The target is a cyclic nucleotide-binding domain-containing protein from Pseudomonadota.

Target sequence: MSLEQEFELIRRVPIFSTTDPSMQKLLAFSSDRLTYEEGQLMFSAGDPPDSAYIVMEGEVDITVPTPKGPLLVNTLKRNDVIGEIGIFGDVPRTATASARTRVEALRISRDVFVNVIRSNPDAAIALVRILADRLAKTTAQLRRMAAETR

Starting binder sequence: GEAERRRKERVVEEVFGAYDRLAEKQPEILKREYLAARAAGPATGLTDEELEERYRRSLRDLAALKKRLGPKLRRKAREYLQ

Structure prediction before any mutation:
């Protein structure tokens, strides 16, 4: 994938779509393109929150450890951002991310990610919306599980 | 060709312009956020010491960004222009 193709991919990601074109190009220049084969770990729960990822292709399973074993809580795909929660919460990774399929991703270092978001309030609002949507989905799942145990 | 190279040079100029603005703008943003949090006090859920440590860490992250990213961008720019 060329840098020009990365510019277009980044422009399509909701948290970066309102960022000015120069900043989008900076993100592409500063990112690392990584490939994960099916089954490979991208990061594990408890790891330092050193980066965020944008999924370019493939599907990524998000699991959390429980006393009964890993629990799948989400599957993320093209244009989704992964790993941002630990960065903003300044906490270890809260979940394990693994490639369900072959995955291509852009890795953005924590320091670039945080500073770009801080410099663009619209990006911060977009991120809040994404996290609110994820929270709503998790809350609905918990309500269904509680109903099923009655 | 020549037109393509000039286009790429403008892209490189845009990238370094964005980098410079990011590096220049952030100290003011971080300071403003810190002072606002200090003024909010207990409502933040953090002690003054915790707020100050978060601010100092943010400044270290910015310094690390400038030290690490500049050389990386110059290397990528050279590769992009070839």
């Amino acid at each position: 994938m060329s840098l020009e193709q990365e510019f277009e991919l980044i422009r399509r990601v909701p948290i970066f779509s309102t960022t000015d074109p120069s900043m989008q190009k900076l993100l592409a220049f500063s990112s690392d393109r990584l490939t994960y084969e099916e089954g490979q770990l991208m990061f594990s729960a408890g790891d330092p929150p050193d980066s965020a990822y944008i999924v370019m292709e493939g599907e990524v399973d998000i699991t959390v450890p429980t006393p009964k074993g890993p629990l799948l809580v989400n599957t993320l795909k093209r244009n989704d951002v992964i790993g941002e929660i630990g960065i903003f919460g300044d906490v270890p990774r809260t979940a394990t991310a693994s490639a369900r399929t072959r995955v291509e991703a852009l890795r953005i270092s924590r320091d670039v990610f945080v500073n770009v978001i801080r410099s663009n309030p619209d990006a911060a609002i977009a991120l809040v919306r994404i996290l609110a949507d994820r929270l709503a989905k998790t809350t609905a799942q918990l309500r269904r599980m509680a109903a099923e145990t009655r | 060709g020549e037109a393509e190279r000039r286009r790429k040079e403008r892209v490189v100029e845009e990238v370094f312009g964005a980098y410079d603005r990011l590096a220049e703008k952030q100290p003011e943003i971080l300071k403003r956020e810190y002072l606002a949090a200090r003024a909010a006090g207990p409502a933040t859920g953090l002690t003054d010491e915790e707020l100050e440590e978060r601010y100092r860490r943010s400044l270290r992250d910015l310094a690390a960004l400038k030290k690490r990213l500049g050389p990386k961008l110059r290397r990528k720019a050279r590769e992009y222009l070839q």

Every structure and every verdict on binding here comes from prediction, not measurement.

The first candidate makes two substitutions in the starting binder, I29→K and L73→E. I29, on the first helix, only grazes target R118 and S119, while L73, on the second, rests against target L26 and F29. Predicted affinity falls steeply, with no reliable bound arrangement, so the starting design remains the parent. A glutamate pressed against nonpolar side chains would shed water without gaining a partner, and a lysine near R118 could be repelled. Either may contribute.

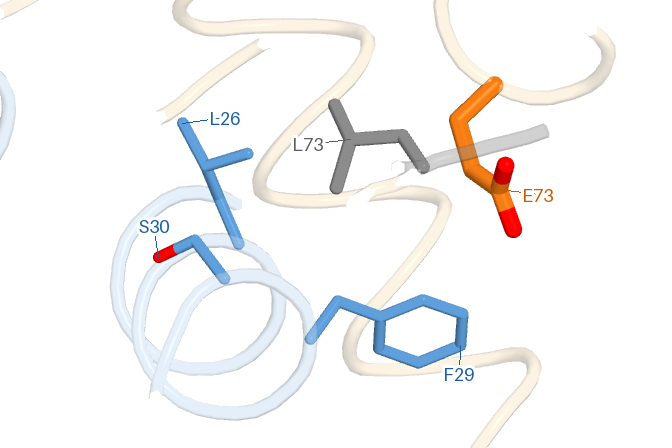
L73→E is laid onto the parent's pose beside target L26, F29 and S30, with the old side chain gray, the new one orange and target residues blue. Each close-up shows one of several predicted models, with close polar atoms joined by dashes; some don't hold up in repeat predictions, and the text doesn't count them.

Next comes Y19→H, on the first helix, where the tyrosine makes only glancing contact with target L26. Compared with the parent, its computed binding is equivalent, and it is not kept. Histidine brushes L26 in the same way, although binder L22 loses contact with target V116. This position probably contributes too little for the change of ring to matter.

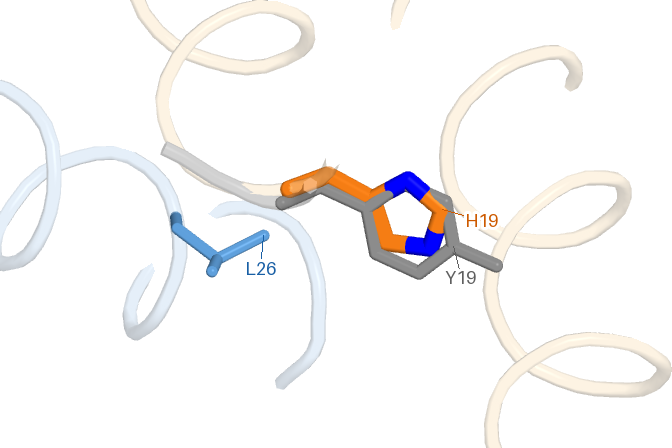
Y19→H is shown beside target L26.

R7→Y and V11→I arrive together. Binder R7 forms a salt bridge with target E4, and V11 sits against target F7, K25 and F29. Modelled binding moves neither up nor down, so the parent stays. Y7 hardly reaches E4, I11 keeps all of the valine's partners, and binder K76 picks up target L3. The salt bridge may be dispensable, and there seems to be room for an extra carbon at 11, though opposing effects could be cancelling.

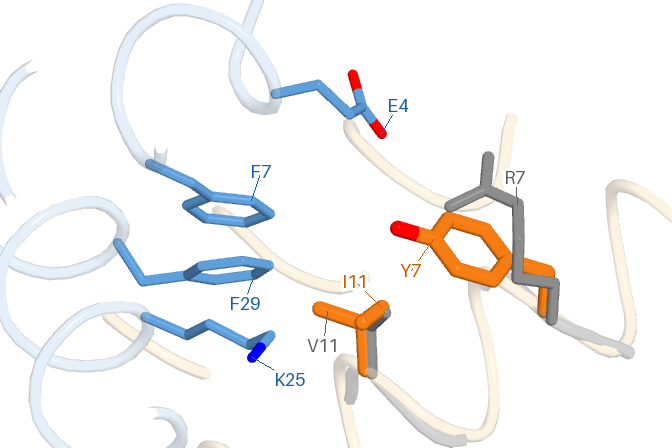
V11→I and R7→Y are shown with target E4, F7, K25 and F29.

The following candidate combines L30→I and R54→K. Binder L30 lies against target R118, whereas R54, on the second helix, has no lasting contact with the target. This variant is predicted to bind more strongly and becomes the parent, carrying both substitutions forward. I30 still lies against R118 and K54 still has no steady partner, so the contacts do not explain the gain, and neither substitution can be credited alone.

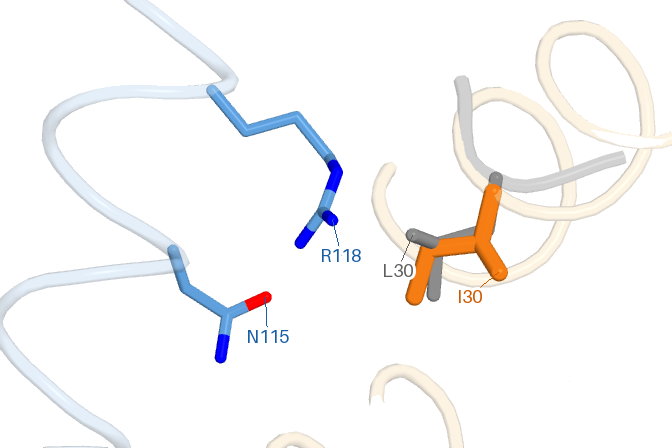
L30→I is shown near target N115 and R118.

K8→M is paired with K76→A. Binder K8 just skims target E4, while K76, on the second helix, lies against target L3 and F29. The affinity prediction drops sharply, no convincing complex emerges, and the pair is discarded. Lysine has a long hydrocarbon stem that can cover a nonpolar surface, and alanine would leave much of that surface bare. This is a plausible cause, but the loss of positive charge near E4 cannot be separated from it.

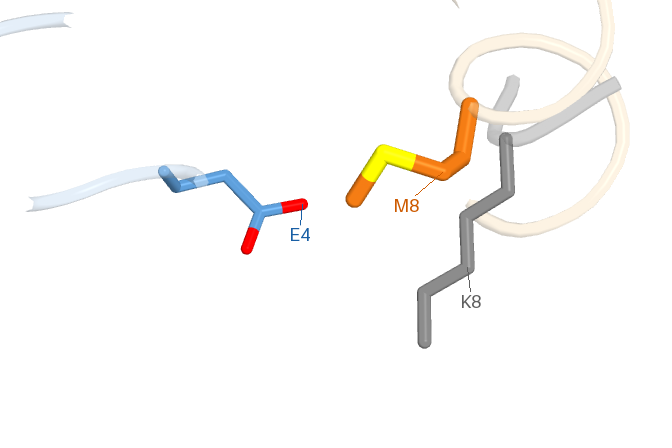
K8→M is laid onto the parent's pose near target E4.

P27→V replaces a proline in the binder's first helix that has no consistent target contact. Set against the parent, its binding is predicted to be better, and it becomes the new parent. Valine makes no steady contact either, but other binder residues gain some: K25 settles against target S119, Q26 hydrogen bonds to S119, and K76 hydrogen bonds to the backbone of target S31. Proline lacks a backbone amide hydrogen and constrains the chain, so removing it may let the helix present its neighbors more favorably.

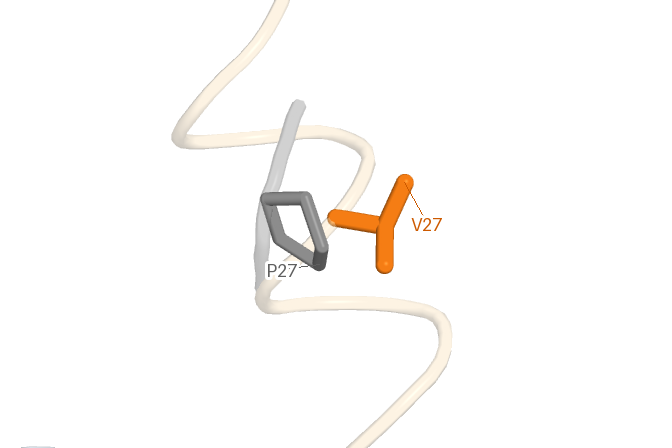
P27→V is shown with no target residue close enough to be drawn.

K76→L changes the binder lysine that now both covers target F29 and bonds to the S31 backbone. Modelled binding moves far downward, without a dependable pose, and the lysine stays. Leucine is nonpolar enough to suit F29, but it is shorter, branched and unable to donate a side-chain hydrogen bond. The site appears to need lysine's reach and charged tip as well as its hydrocarbon stem.

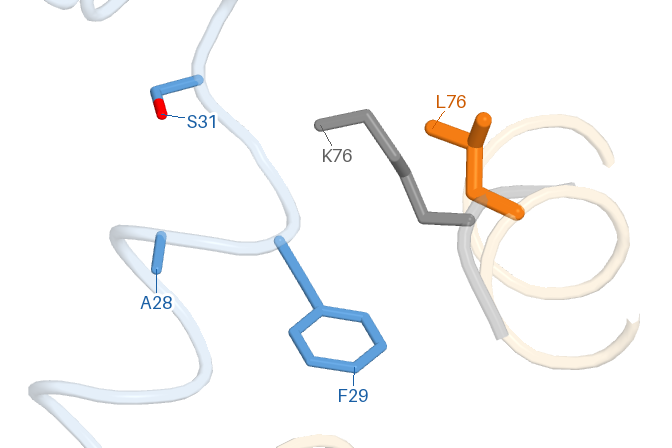
K76→L is laid onto the parent's pose beside target A28, F29 and S31.

The next candidate carries E33→A and Y80→K. Binder E33 pairs with the charge of target R118. Y80, near the end of the second helix, nestles against target L3, E4 and F29 and hydrogen bonds to E4. This variant is expected to bind much more weakly than the parent and is dropped. It has no credible bound structure to inspect. Lysine could in principle pair with E4, but would hardly replace a broad ring against L3 and F29. Losing the E33 salt bridge may also play a part.

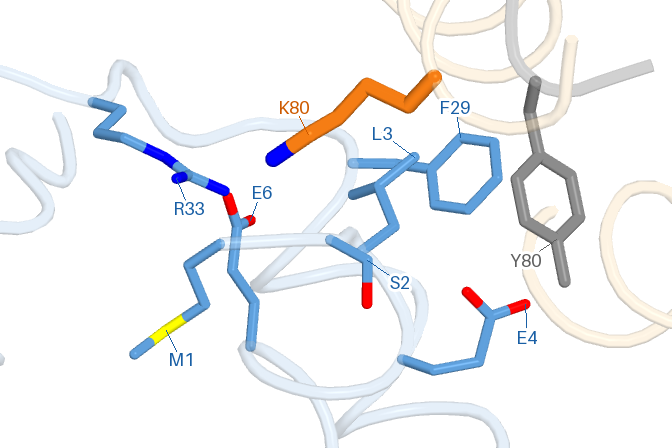
Y80→K is laid onto the parent's pose among target M1, S2, L3, E4, E6, F29 and R33.

E33→D shortens the binder's salt-bridge partner for target R118 by one carbon. Predicted affinity is flat, and the parent is retained. Aspartate has no steady target contact, and binder E14 also stops lying against target K25. The bridge to R118 therefore seems to be worth little, which points toward Y80→K as the likelier cause of the previous result, although alanine at 33 is not tested alone.

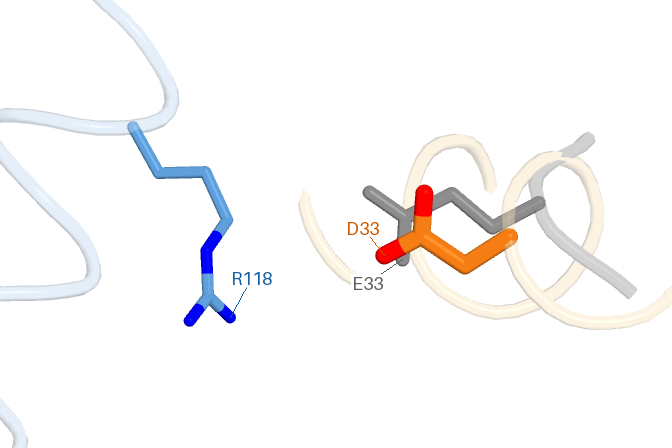
E33→D is shown near target R118.

R7→V takes away the binder arginine that pairs with target E4. In the computed comparison, binding is judged equivalent, and the arginine stays. Valine has no lasting contact, while binder K76 gains target L3. Tyrosine and valine have now both replaced this salt bridge without an evident cost. A charge pair at the edge of an interface often adds little because water serves both partners nearly as well.

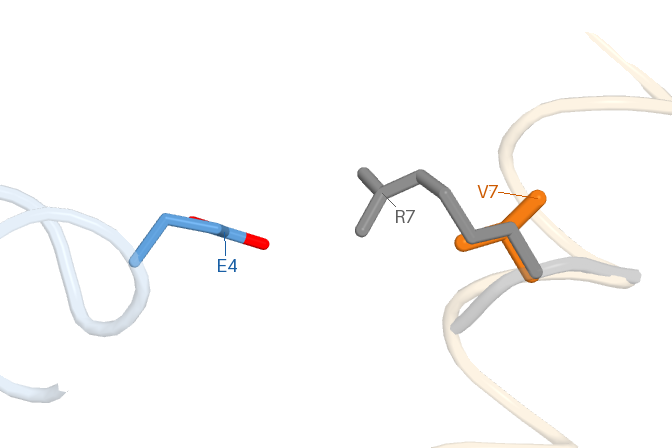
R7→V is shown near target E4.

Q26→N and Y80→F each trim a binder side chain. Q26 lies against target N115 and hydrogen bonds to its backbone and to S119. Y80 contacts target L3, E4 and F29, with a hydrogen bond to E4. Modelled binding declines greatly, so neither is kept. The pose shifts, N26 only grazes its former partners, and F80 keeps its packing but has no hydroxyl for E4. The lost hydrogen bonds probably help hold the binder in register, though the pair does not reveal which matter most.

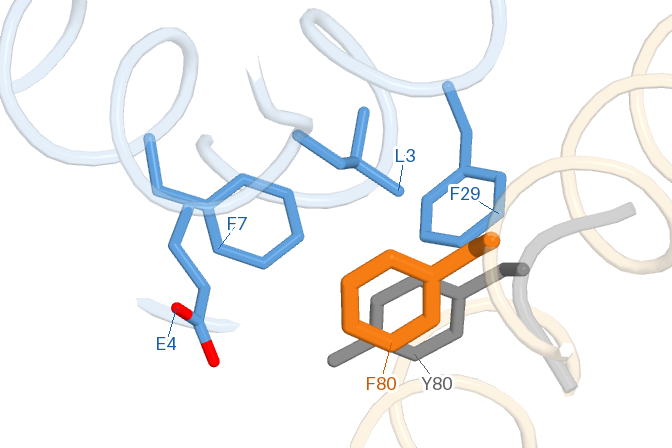
Y80→F is shown with target L3, E4, F7 and F29.

L22→V comes with K76→T. Binder L22 fits against target M23, N115 and V116, and K76 contacts target F29 and the S31 backbone. The prediction suggests far weaker binding than the parent's, with no trustworthy pose, and the candidate is set aside. Both replacements are shorter and branch next to the backbone, which helices tend to disfavor. Valine may leave a gap and threonine probably cannot reach S31, but their effects cannot be told apart.

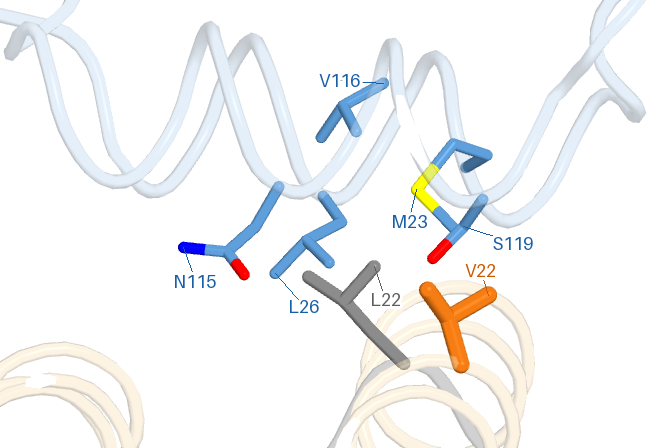
L22→V is laid onto the parent's pose near target M23, L26, N115, V116 and S119.

V15→D and R21→N both fall on the first helix. Binder V15 is tucked against target K25, L26 and F29, while R21 lightly touches target D20 and S22. Computed affinity is down by a wide margin, no bound arrangement is convincing, and the parent stands. Burying a carboxylate against L26 and F29 is the likelier problem, even with target K25 nearby, although R21→N may add to it.

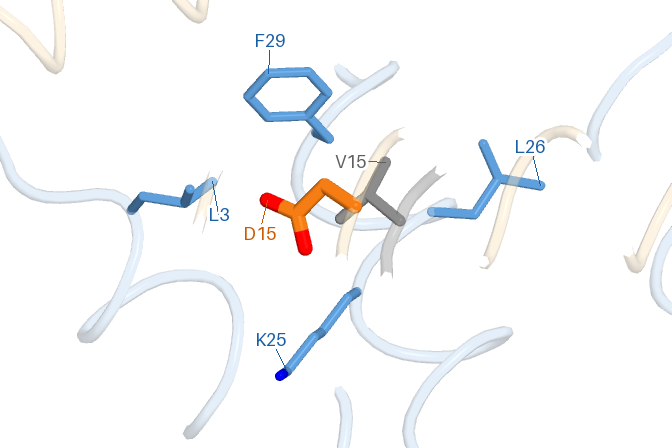
V15→D is shown with target L3, K25, L26 and F29.

K72→Y and K76→Q alter lysines one turn apart on the second helix. Binder K72 lies against target S30, hydrogen bonds to its backbone and forms a salt bridge with target D32. K76 covers target F29 and bonds to the S31 backbone. Predicted binding is judged far worse than the parent's, and both lysines stay. The complex is too uncertain to read. Both replacements can form hydrogen bonds, so the loss may reflect missing positive charge or poorer geometry along this stretch of target.

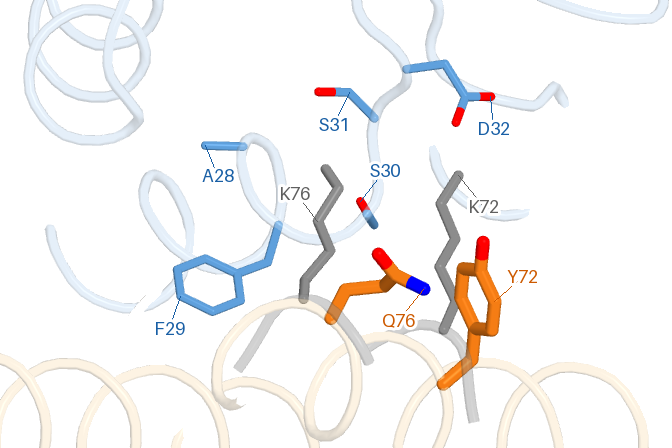
K72→Y and K76→Q are laid onto the parent's pose beside target A28, F29, S30, S31 and D32.

K8→R modifies a binder residue that only skirts target E4. Modelled binding holds level, and the substitution is not adopted. Arginine is just as marginal a partner for E4, and binder K76 gains contact with target L3. Either positive side chain seems acceptable here, probably because neither is closely engaged.

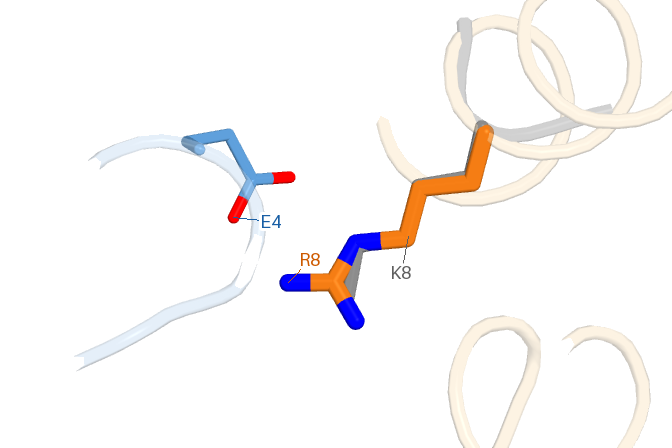
K8→R is shown near target E4.

L22→K is combined with I29→M. Binder L22 rests on target M23, N115 and V116, and I29 now lies against target R118. This variant is expected to bind much less strongly than the parent and is not carried forward. K22 keeps M23 and N115 and adds a hydrogen bond to N115, but loses V116, while M29 has no steady contact. Binder E14 gains target S22, yet binder V11, A18 and K25 lose target F29, L26 and S119, respectively. The new bond apparently cannot make up for looser packing along the helix, whichever substitution causes it.

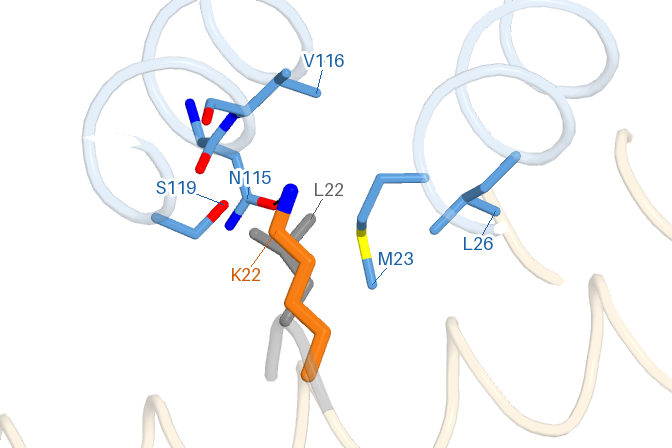
L22→K is shown with target M23, L26, N115, V116 and S119.

K72→Y now appears alone, replacing the binder lysine that engages target S30 and D32. Predicted affinity falls a long way, so the parent is unchanged. Tyrosine still lies against S30 and makes hydrogen bonds to D32 and the target's S31 backbone, but the salt bridge is gone. On the other helix, binder V11 loses target K25 and F29, and binder E14 loses target K25. Neutral bonds seem a poor substitute for the charge pair, and the ring may nudge the binder out of place. This substitution could by itself account for the earlier result with K76→Q.

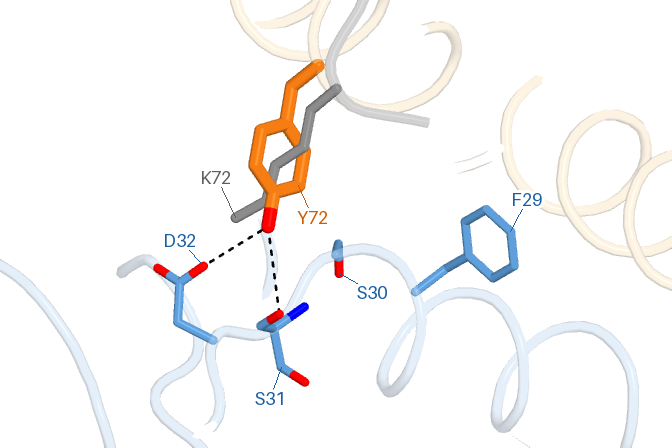
K72→Y is shown with target F29, S30, S31 and D32.

A36→E adds a charge on the first helix, where the binder's alanine has no regular target contact. Its computed binding is on a par with the parent's, and it is not kept. Glutamate finds no partner either, and presumably stays in water, where its charge costs little.

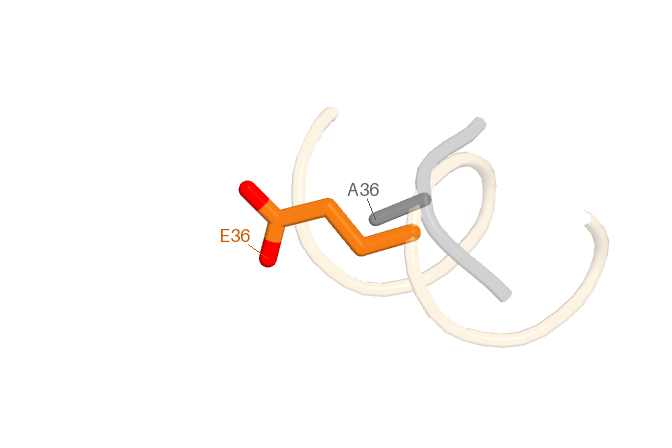
A36→E is shown with no target residue close enough to be drawn.

A18→D is paired with E33→D. Binder A18 sits against target S22 and L26, and E33 forms the salt bridge with target R118. Modelled binding moves steeply downward, and the parent stays. D18 keeps S22 and hydrogen bonds to it but loses L26, while D33 has no steady contact. Binder K25 gains a bond to the target's S119 backbone and Y80 gains target F7, but V11 loses target F29 and E14 loses target K25. Since E33→D alone changes little, the likely cause is the larger, charged residue at 18 disturbing a close nonpolar fit.

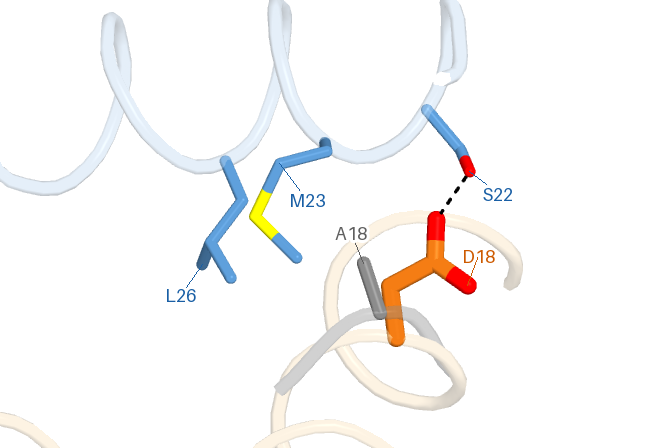
A18→D is shown with target S22, M23 and L26.

The best design overall carries P27→V, L30→I and R54→K, and is predicted to bind far better than the starting design, with a confidently modelled interface.

Final binder sequence: GEAERRRKERVVEEVFGAYDRLAEKQVEIIKREYLAARAAGPATGLTDEELEEKYRRSLRDLAALKKRLGPKLRRKAREYLQ

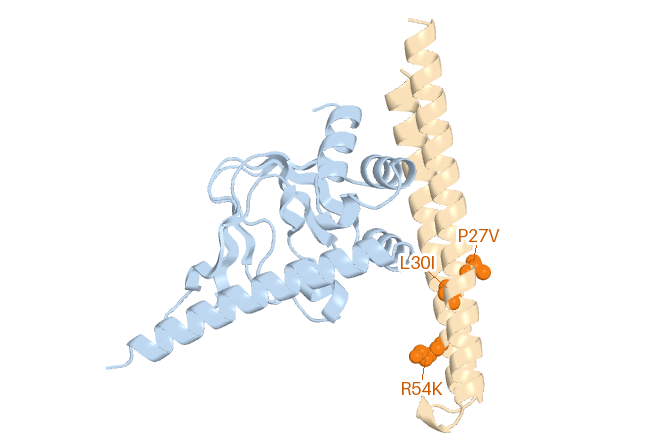
The whole final complex has the target in pale blue, the binder in pale orange and the side chains that differ from the start as orange spheres.

The predictions favor a binder that covers target L26 and F29 and their surroundings with closely fitting nonpolar side chains: valine or isoleucine at binder position 11, valine at 15, alanine at 18 and leucine at 73. Leucine at 22 extends this cover to target M23 and V116. Candidates with a charge at 15, 18, 22 or 73 all fare much worse, although each includes a second substitution.

Around that core, the predictions favor polar side chains with enough reach. The clearest cases are binder K72, for target S30 and D32, and K76, for target F29 and the S31 backbone. Paired substitutions also suggest keeping binder Q26 for target N115 and S119, and Y80 for target L3, E4 and F29. Valine is preferred to proline at binder position 27, apparently for an indirect reason, and I30 and K54 are supported only as a pair. Binder positions 7, 8, 19, 33 and 36 each accept at least one replacement with little predicted effect. The changes to avoid are burying charge, shortening the anchoring side chains, and gaining a hydrogen bond at the expense of packing.